# Designing a minibinder for an IS110-like transposase domain

The target is a Transposase IS110-like N-terminal domain-containing protein from Pseudomonadota, and the sequence may cover just one domain.

Target sequence: MIDITNNSKNLTLVAIDIAKKSHDALIQFANGHSVQMKIENSLQGYQRLWVECCKHPSVVRIGFEPTADYHRNVAYWFQQQGAQCHLVSSLSCARAREMLYQTWDKNDRKDTSVIMYLLNQGISRPFFDPLVHQTGLPRLC

Starting binder, 64 residues: SAAERQQRKVERGIEKHLLRKLKKGEKLSKASREFAEELFENNPNSTARKNPRLWELYKKAKAQ

Folding the sequences together gives this model.
Amino acid sequence: MIDITNNSKNLTLVAIDIAKKSHDALIQFANGHSVQMKIENSLQGYQRLWVECCKHPSVVRIGFEPTADYHRNVAYWFQQQGAQCHLVSSLSCARAREMLYQTWDKNDRKDTSVIMYLLNQGISRPFFDPLVHQTGLPRLC
Amino acid sequence: SAAERQQRKVERGIEKHLLRKLKKGEKLSKASREFAEELFENNPNSTARKNPRLWELYKKAKAQ
């Protein structure tokens, strides 16, 4: 396991638009590449996303809005894998959406894009599921 | 990178928006004002806050 510092070159960001049956995900690798994918709200869907994230070794930070209880299953699973989970408040997303959608073209007008922008600006806060035991440094995936 | 391109697009859009409001003497909408406050004032490490030209425009728009 590689020791993770605060080097931004080693950080993969994931924005997840959480829904009841499926999720839209946008992955931004440290090298600047990005991937969009849709996953089912299931163990198999979570595993598919994680495999994609791990194609470039990095600490993974996953951001999402709170959505009733649906985000808790996502956070629990990904924190067990060693990802950092961050909440992006629904208020911050609502405030940002008006201005961002005026500046972006149609293809960028997605909730994952809003969440990704806020993650890149550091407008998020760590989320720790109380059922996850986490005592060590973040792991590379 | 895509992130850097997105950030530059947002900053250009904010600039155009602030200049238009200053020229017309119009106030920002509630959502836009709150977003700008969050971006410029509550997050000093944001790329927008670090853009000196944009920071000056924001201060002028806020003062009107």

The site is mostly helical: a hydrophobic patch formed by target Met99, Leu100, Trp104 and Tyr117, bordered by charged Arg95, Glu98 and Asp108. The binder meets it with its first two helices.

Each step mutates the template, meaning the best design so far. All structures and effects come from computation, not laboratory measurement.

## Step 1: E34R+F35W

In binder helix 2, Glu34 forms a salt bridge with target Arg95, while Phe35 lies against target Arg95, Ala96, Met99 and Tyr117. The predicted effect is negative, and no reliable pose emerges. Arginine may repel Arg95, or tryptophan may be too bulky.

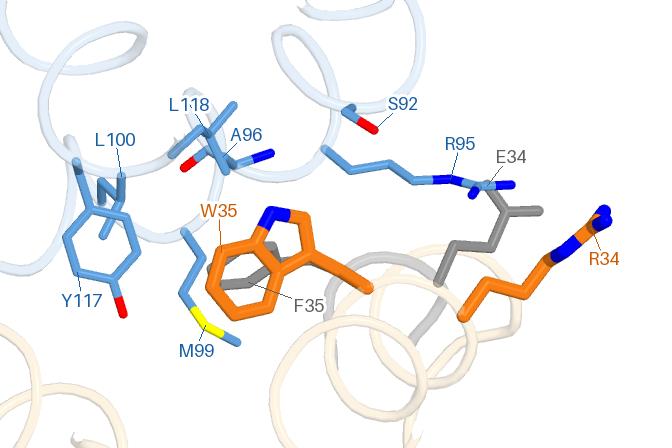
E34R+F35W near target Arg95, Met99 and Tyr117, with old side chains gray, new ones orange and target residues blue. Dashes in these pictures mark polar contacts in a single prediction; some don't hold up in repeat predictions, and the text doesn't count them.

## Step 2: V10F+H17N

In binder helix 1, Val10 touches target Leu100, Trp104 and Tyr117, and His17 touches target Met99. This variant is predicted to bind far more tightly and becomes the template.

In a shifted pose, Phe10 contacts target Leu100, Ser113 and Val114, Asn17 hydrogen-bonds to the Met99 backbone, and the binder's N-terminus reaches target Ser34. The ring probably fills the patch better, although either mutation could be responsible.

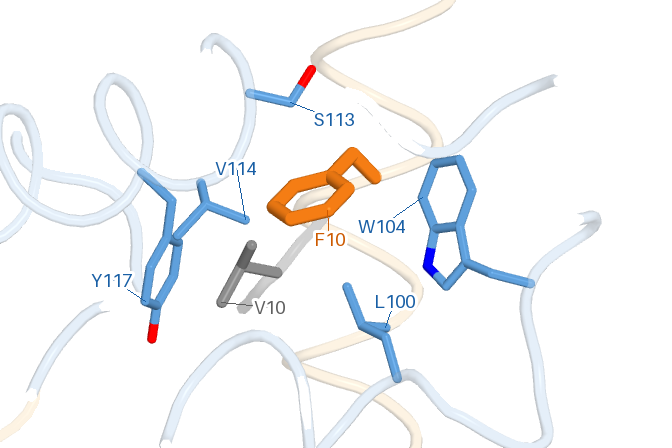
V10F among target Leu100, Ser113 and Val114, with the old binder superimposed on the new pose.

## Step 3: F10V+E38Q

Binder Phe10, against target Leu100, Ser113 and Val114, reverts to valine. Glu38 in helix 2 contacts target Ser92 and Ile123 and pairs with Arg95. The predicted effect is strongly negative. The pose moves, Val10 misses Ser113 and Val114, and Gln38 keeps a hydrogen bond to Ser92 but loses the salt bridge. Both losses plausibly matter.

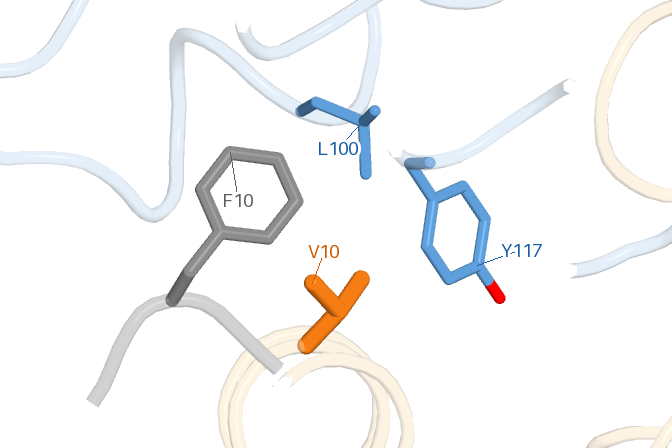
F10V beside target Leu100 and Tyr117, with the old binder overlaid.

## Step 4: E15D+L54M

Binder Glu15 in helix 1 touches target Met1 and hydrogen-bonds to the backbone of Ile2, a residue that binder Leu54 in helix 3 also contacts. Binding is predicted to be weaker. Asp15 bonds to target Tyr117 instead, and Met54 has no lasting contact, suggesting that the hold on the target's N-terminus is useful.

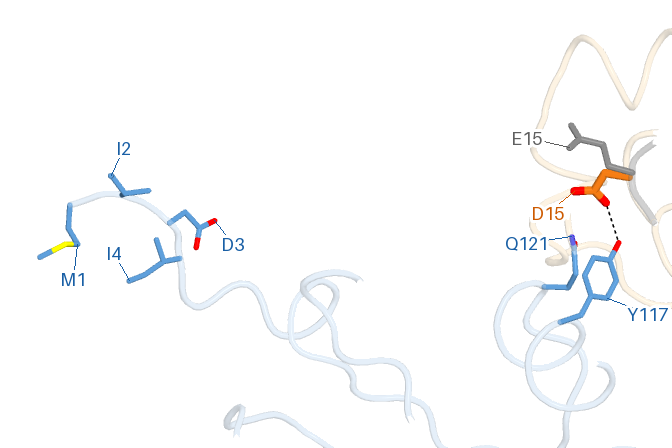
E15D with target Met1, Ile2 and Tyr117.

## Step 5: E4R+N51G

Binder Glu4 in helix 1 hydrogen-bonds to target strand residues His33 and Ser34, while loop residue Asn51 grazes target Ile2 and Asp3. The pair has a large negative predicted effect. Neither replacement keeps a stable contact and the binder shifts, perhaps because its strand anchor is gone.

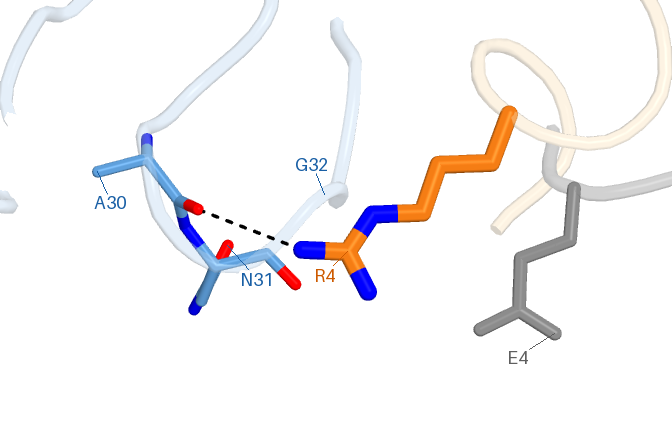
E4R near target Asn31 and Gly32, with the old binder overlaid.

## Step 6: E11Y+G13A

In binder helix 1, Glu11 rests on target Tyr117 and hydrogen-bonds to Asn120, whereas Gly13 has no consistent partner. The variant is predicted to bind much more weakly and cannot be placed reliably. Either larger side chain might crowd the interface.

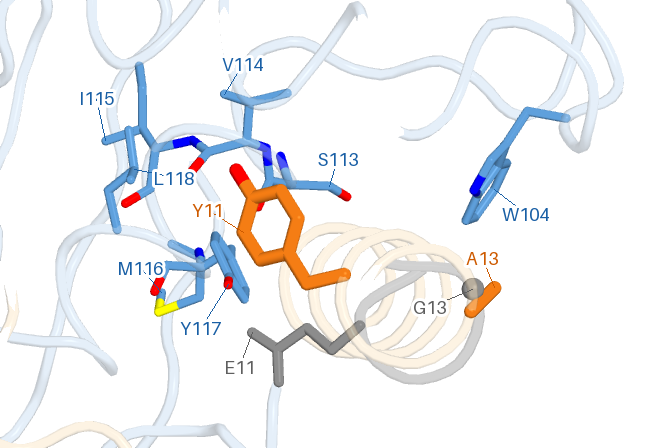
E11Y+G13A overlaid on the template pose, near target Trp104 and Tyr117.

## Step 7: F10I+R12L

Binder Phe10 sits on target Leu100, Ser113 and Val114, and nearby Arg12 brushes target Met1. The predicted effect is strongly negative, with no dependable pose. Branched isoleucine may be a poor substitute for a flat ring.

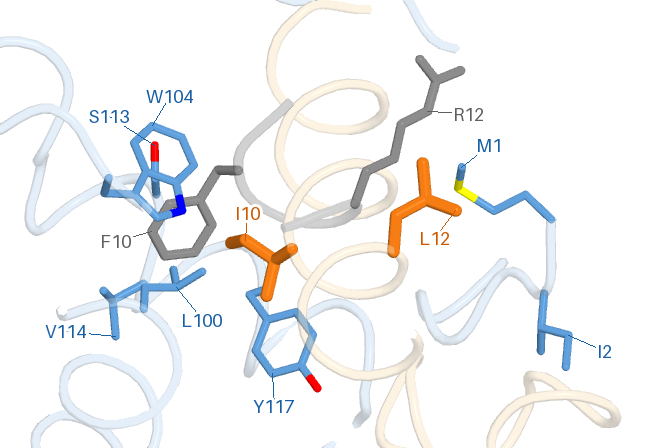
F10I+R12L overlaid on the template pose, near target Met1, Leu100 and Val114.

## Step 8: S1T+N51I

Binder Ser1 hydrogen-bonds to the backbone of target Ser34, and Asn51 lightly touches target Ile2 and Asp3. Much weaker binding is predicted. Thr1 meets target Gly32, Ile51 finds no steady partner, and the shifted binder loses loop hydrogen bonds to target Asn120 and Gln121. The contacts do not clearly explain so large a penalty.

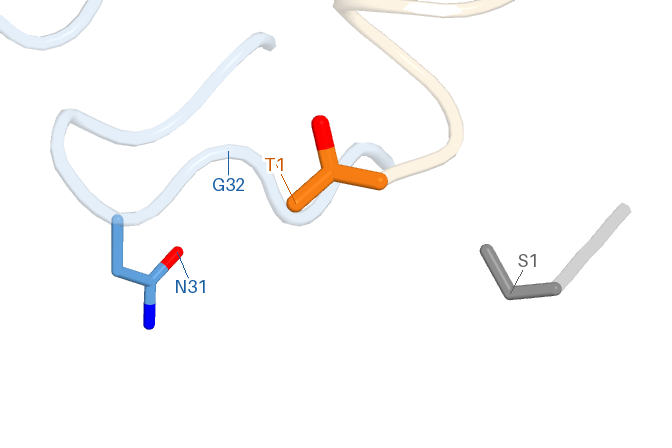
S1T beside target Asn31 and Gly32, with the old binder overlaid.

## Step 9: A31K+L54W

Ala31 in binder helix 2 lies against target Glu98, and Leu54 against target Ile2. The predicted effect is large and negative, leaving the pose uncertain. Lysine could in principle pair with Glu98, but there may be too little room for one or both replacements.

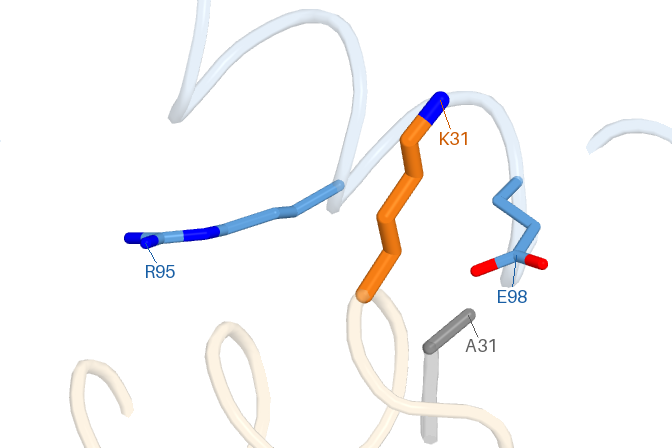
A31K beside target Arg95 and Glu98.

## Step 10: E38L+N43T

Binder Glu38 makes polar bonds to target Ser92 and Arg95 and, like binder loop residue Asn43, touches target Ile123. This design is predicted to bind more weakly. Both new residues still reach Ile123, so the lost polar bonds are the likelier cause.

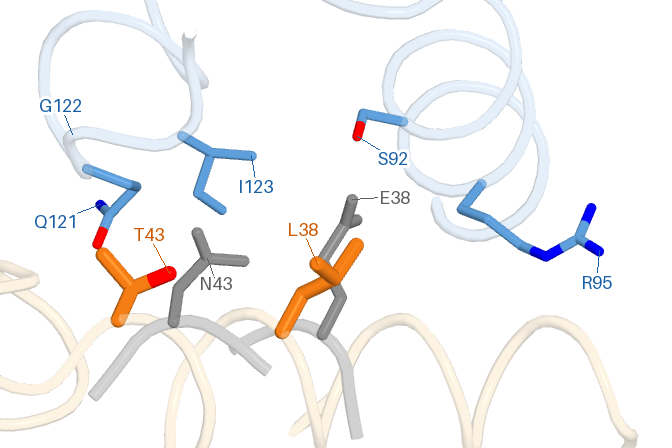
E38L+N43T with target Ser92, Arg95 and Ile123.

## Step 11: I14V+N17V

In binder helix 1, Ile14 contacts target Leu100 and Tyr117, and Asn17 bonds to the target's Met99 backbone. The predicted effect is strongly negative. In the altered pose, Val14 only skims Met99, while Val17 touches Met99 and target Gln102 without the hydrogen bond. Reduced hydrophobic burial may contribute.

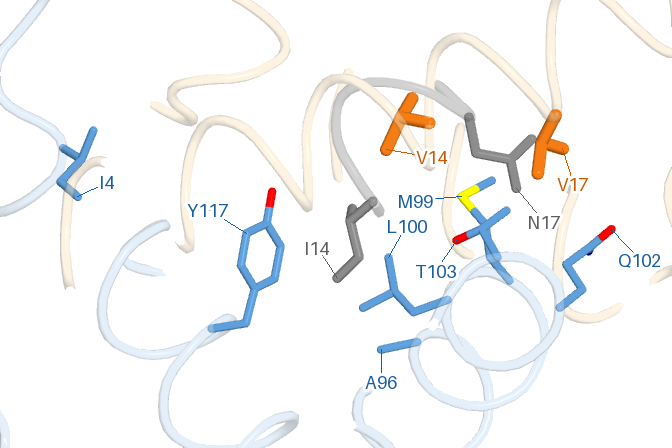
I14V+N17V with target Met99, Leu100, Gln102 and Tyr117.

## Step 12: R12M+S32L

Binder Arg12 has only marginal contact with target Met1, as does Ser32 in helix 2 with target Met99. Predicted binding is far weaker, and no trustworthy pose results. Leucine may not fit where serine does.

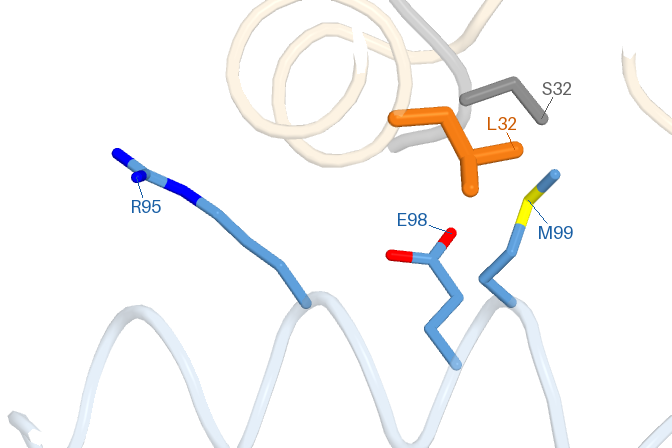
S32L near target Arg95, Glu98 and Met99.

## Step 13: E4T+F10Y

Binder Glu4 bonds to target His33 and Ser34, while Phe10 covers target Leu100, Ser113 and Val114. The predicted effect is strongly negative, without a reliable pose. Burying tyrosine's hydroxyl could be costly, as could shortening residue 4.

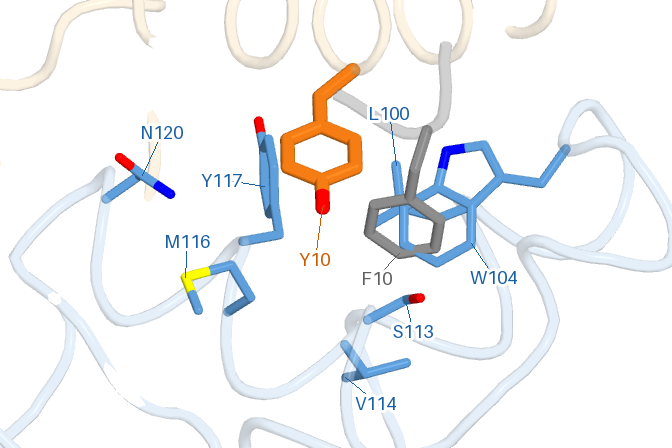
F10Y among target Leu100, Trp104, Val114 and Tyr117.

## Step 14: L19A+S46N

Leu19 in binder helix 1 has no persistent target contact, and loop residue Ser46 just reaches target Gln121. The variant is predicted to bind much more weakly. Contacts at these positions are unchanged and do not explain it, but the binder shifts and loses contacts with target Ser34 and Val35. Leu19 might support the binder's own fold.

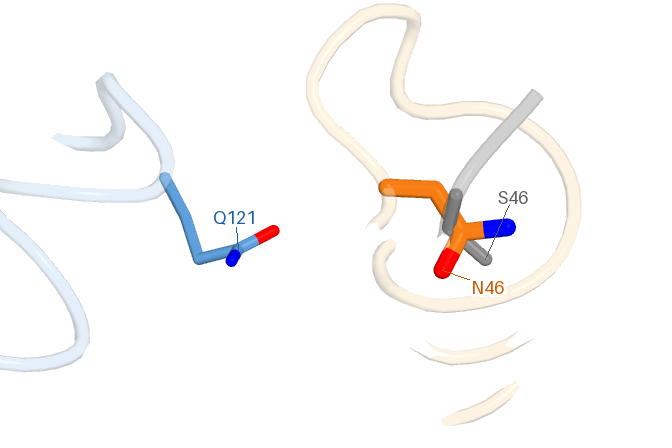
S46N beside target Gln121, with the old binder overlaid.

## Step 15: I14L+F35Y

Binder Ile14 touches target Leu100 and Tyr117, and Phe35 touches target Arg95, Ala96, Met99 and Tyr117. The predicted effect is strongly negative, and the pose is unresolved. This hydrophobic region may be sensitive to altered branching or an added hydroxyl.

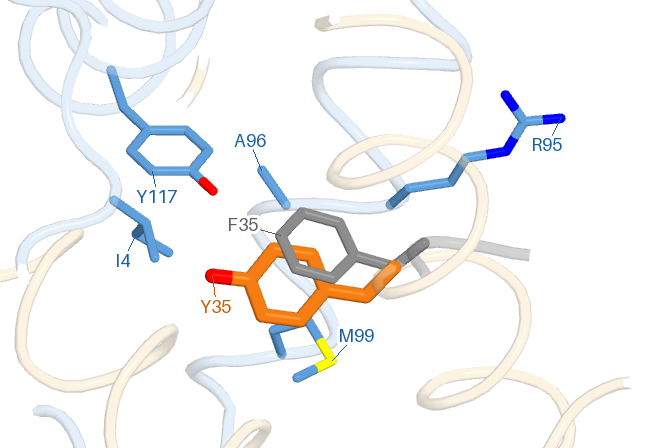
F35Y overlaid on the template pose, near target Ala96, Met99 and Tyr117.

## Step 16: Q6L+N17Y

In binder helix 1, Gln6 touches target Lys110, and Asn17 bonds to the target's Met99 backbone. The design is predicted to bind far more tightly and replaces the step 2 template.

The pose shifts, placing Leu6 against target Ser113, Met116 and Tyr117, and Tyr17 against target Met99 and Gln102. Binder Ala2 gains a backbone hydrogen bond with target Gly32, as contacts with target Ser34 disappear. Extra hydrophobic burial is a likely reason, though the two contributions cannot be separated.

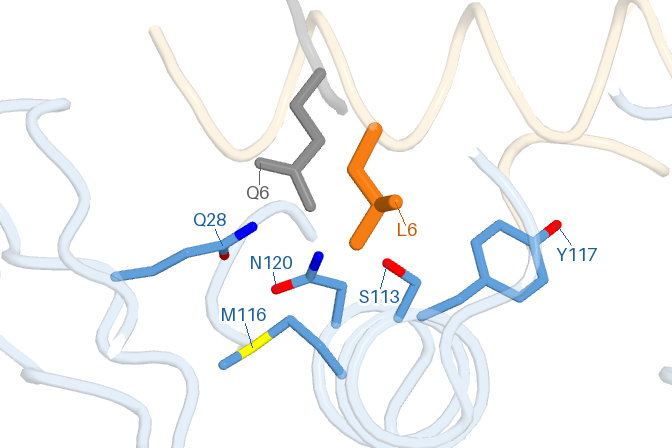
Q6L with target Ser113, Met116 and Tyr117, with the old binder overlaid.

## Step 17: F10K+E34D

Binder Phe10 now contacts target Leu100, Trp104, Ser113, Val114 and Tyr117, and Glu34 pairs with target Arg95. The predicted effect is strongly negative, so the template stays. Asp34 retains its salt bridge in the shifted pose. Lys10 pairs with target Asp108 and touches Trp104 but leaves the rest of the patch, probably the main cost.

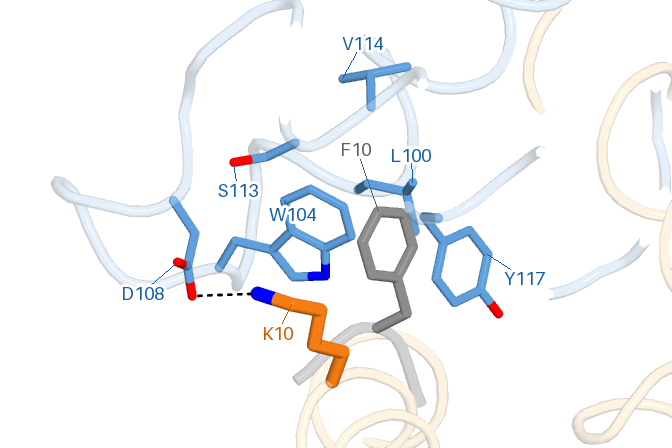
F10K among target Leu100, Trp104, Asp108 and Tyr117.

## The final design and what this target wants

The best design comes from step 16. It carries Q6L+V10F+H17Y relative to the start and is predicted to bind far more tightly.

Final sequence: SAAERLQRKFERGIEKYLLRKLKKGEKLSKASREFAEELFENNPNSTARKNPRLWELYKKAKAQ

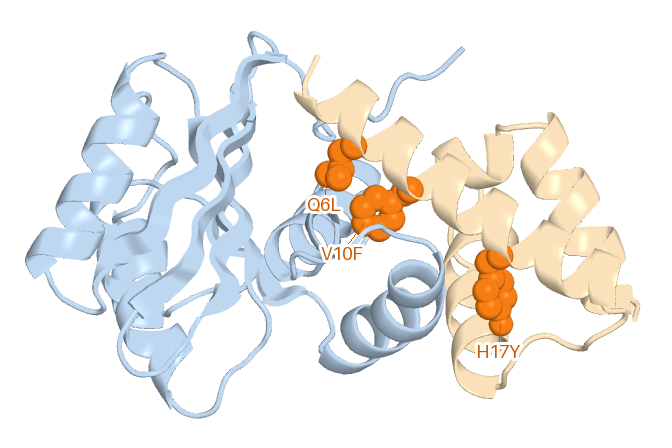
The final complex, with the target pale blue, the binder pale orange and the mutated side chains as orange spheres.

Mutations always come in pairs here, so preferences at single positions are inferences. The predictions favor a hydrophobic face on binder helix 1: leucine at 6 against target Met116 and Tyr117, phenylalanine at 10 among target Leu100, Trp104 and Val114, and tyrosine at 17 over target Met99. Valine at 17 reaches the same partners as tyrosine in a much poorer design, so size may matter there.

On binder helix 2, they favor keeping Phe35, small residues at 31 and 32, and glutamates at 34 and 38 facing target Arg95 and Ser92. Binder Ile14 also appears worth keeping, while binder Lys9 and Thr47, never mutated, make polar contacts with target Asp108 and Gln121 respectively.

The predictions disfavor designs that replace binder Phe10 with a smaller, charged or hydroxyl-bearing side chain, enlarge Phe35, add bulk at 31 or 32, or remove the negative charges near target Arg95.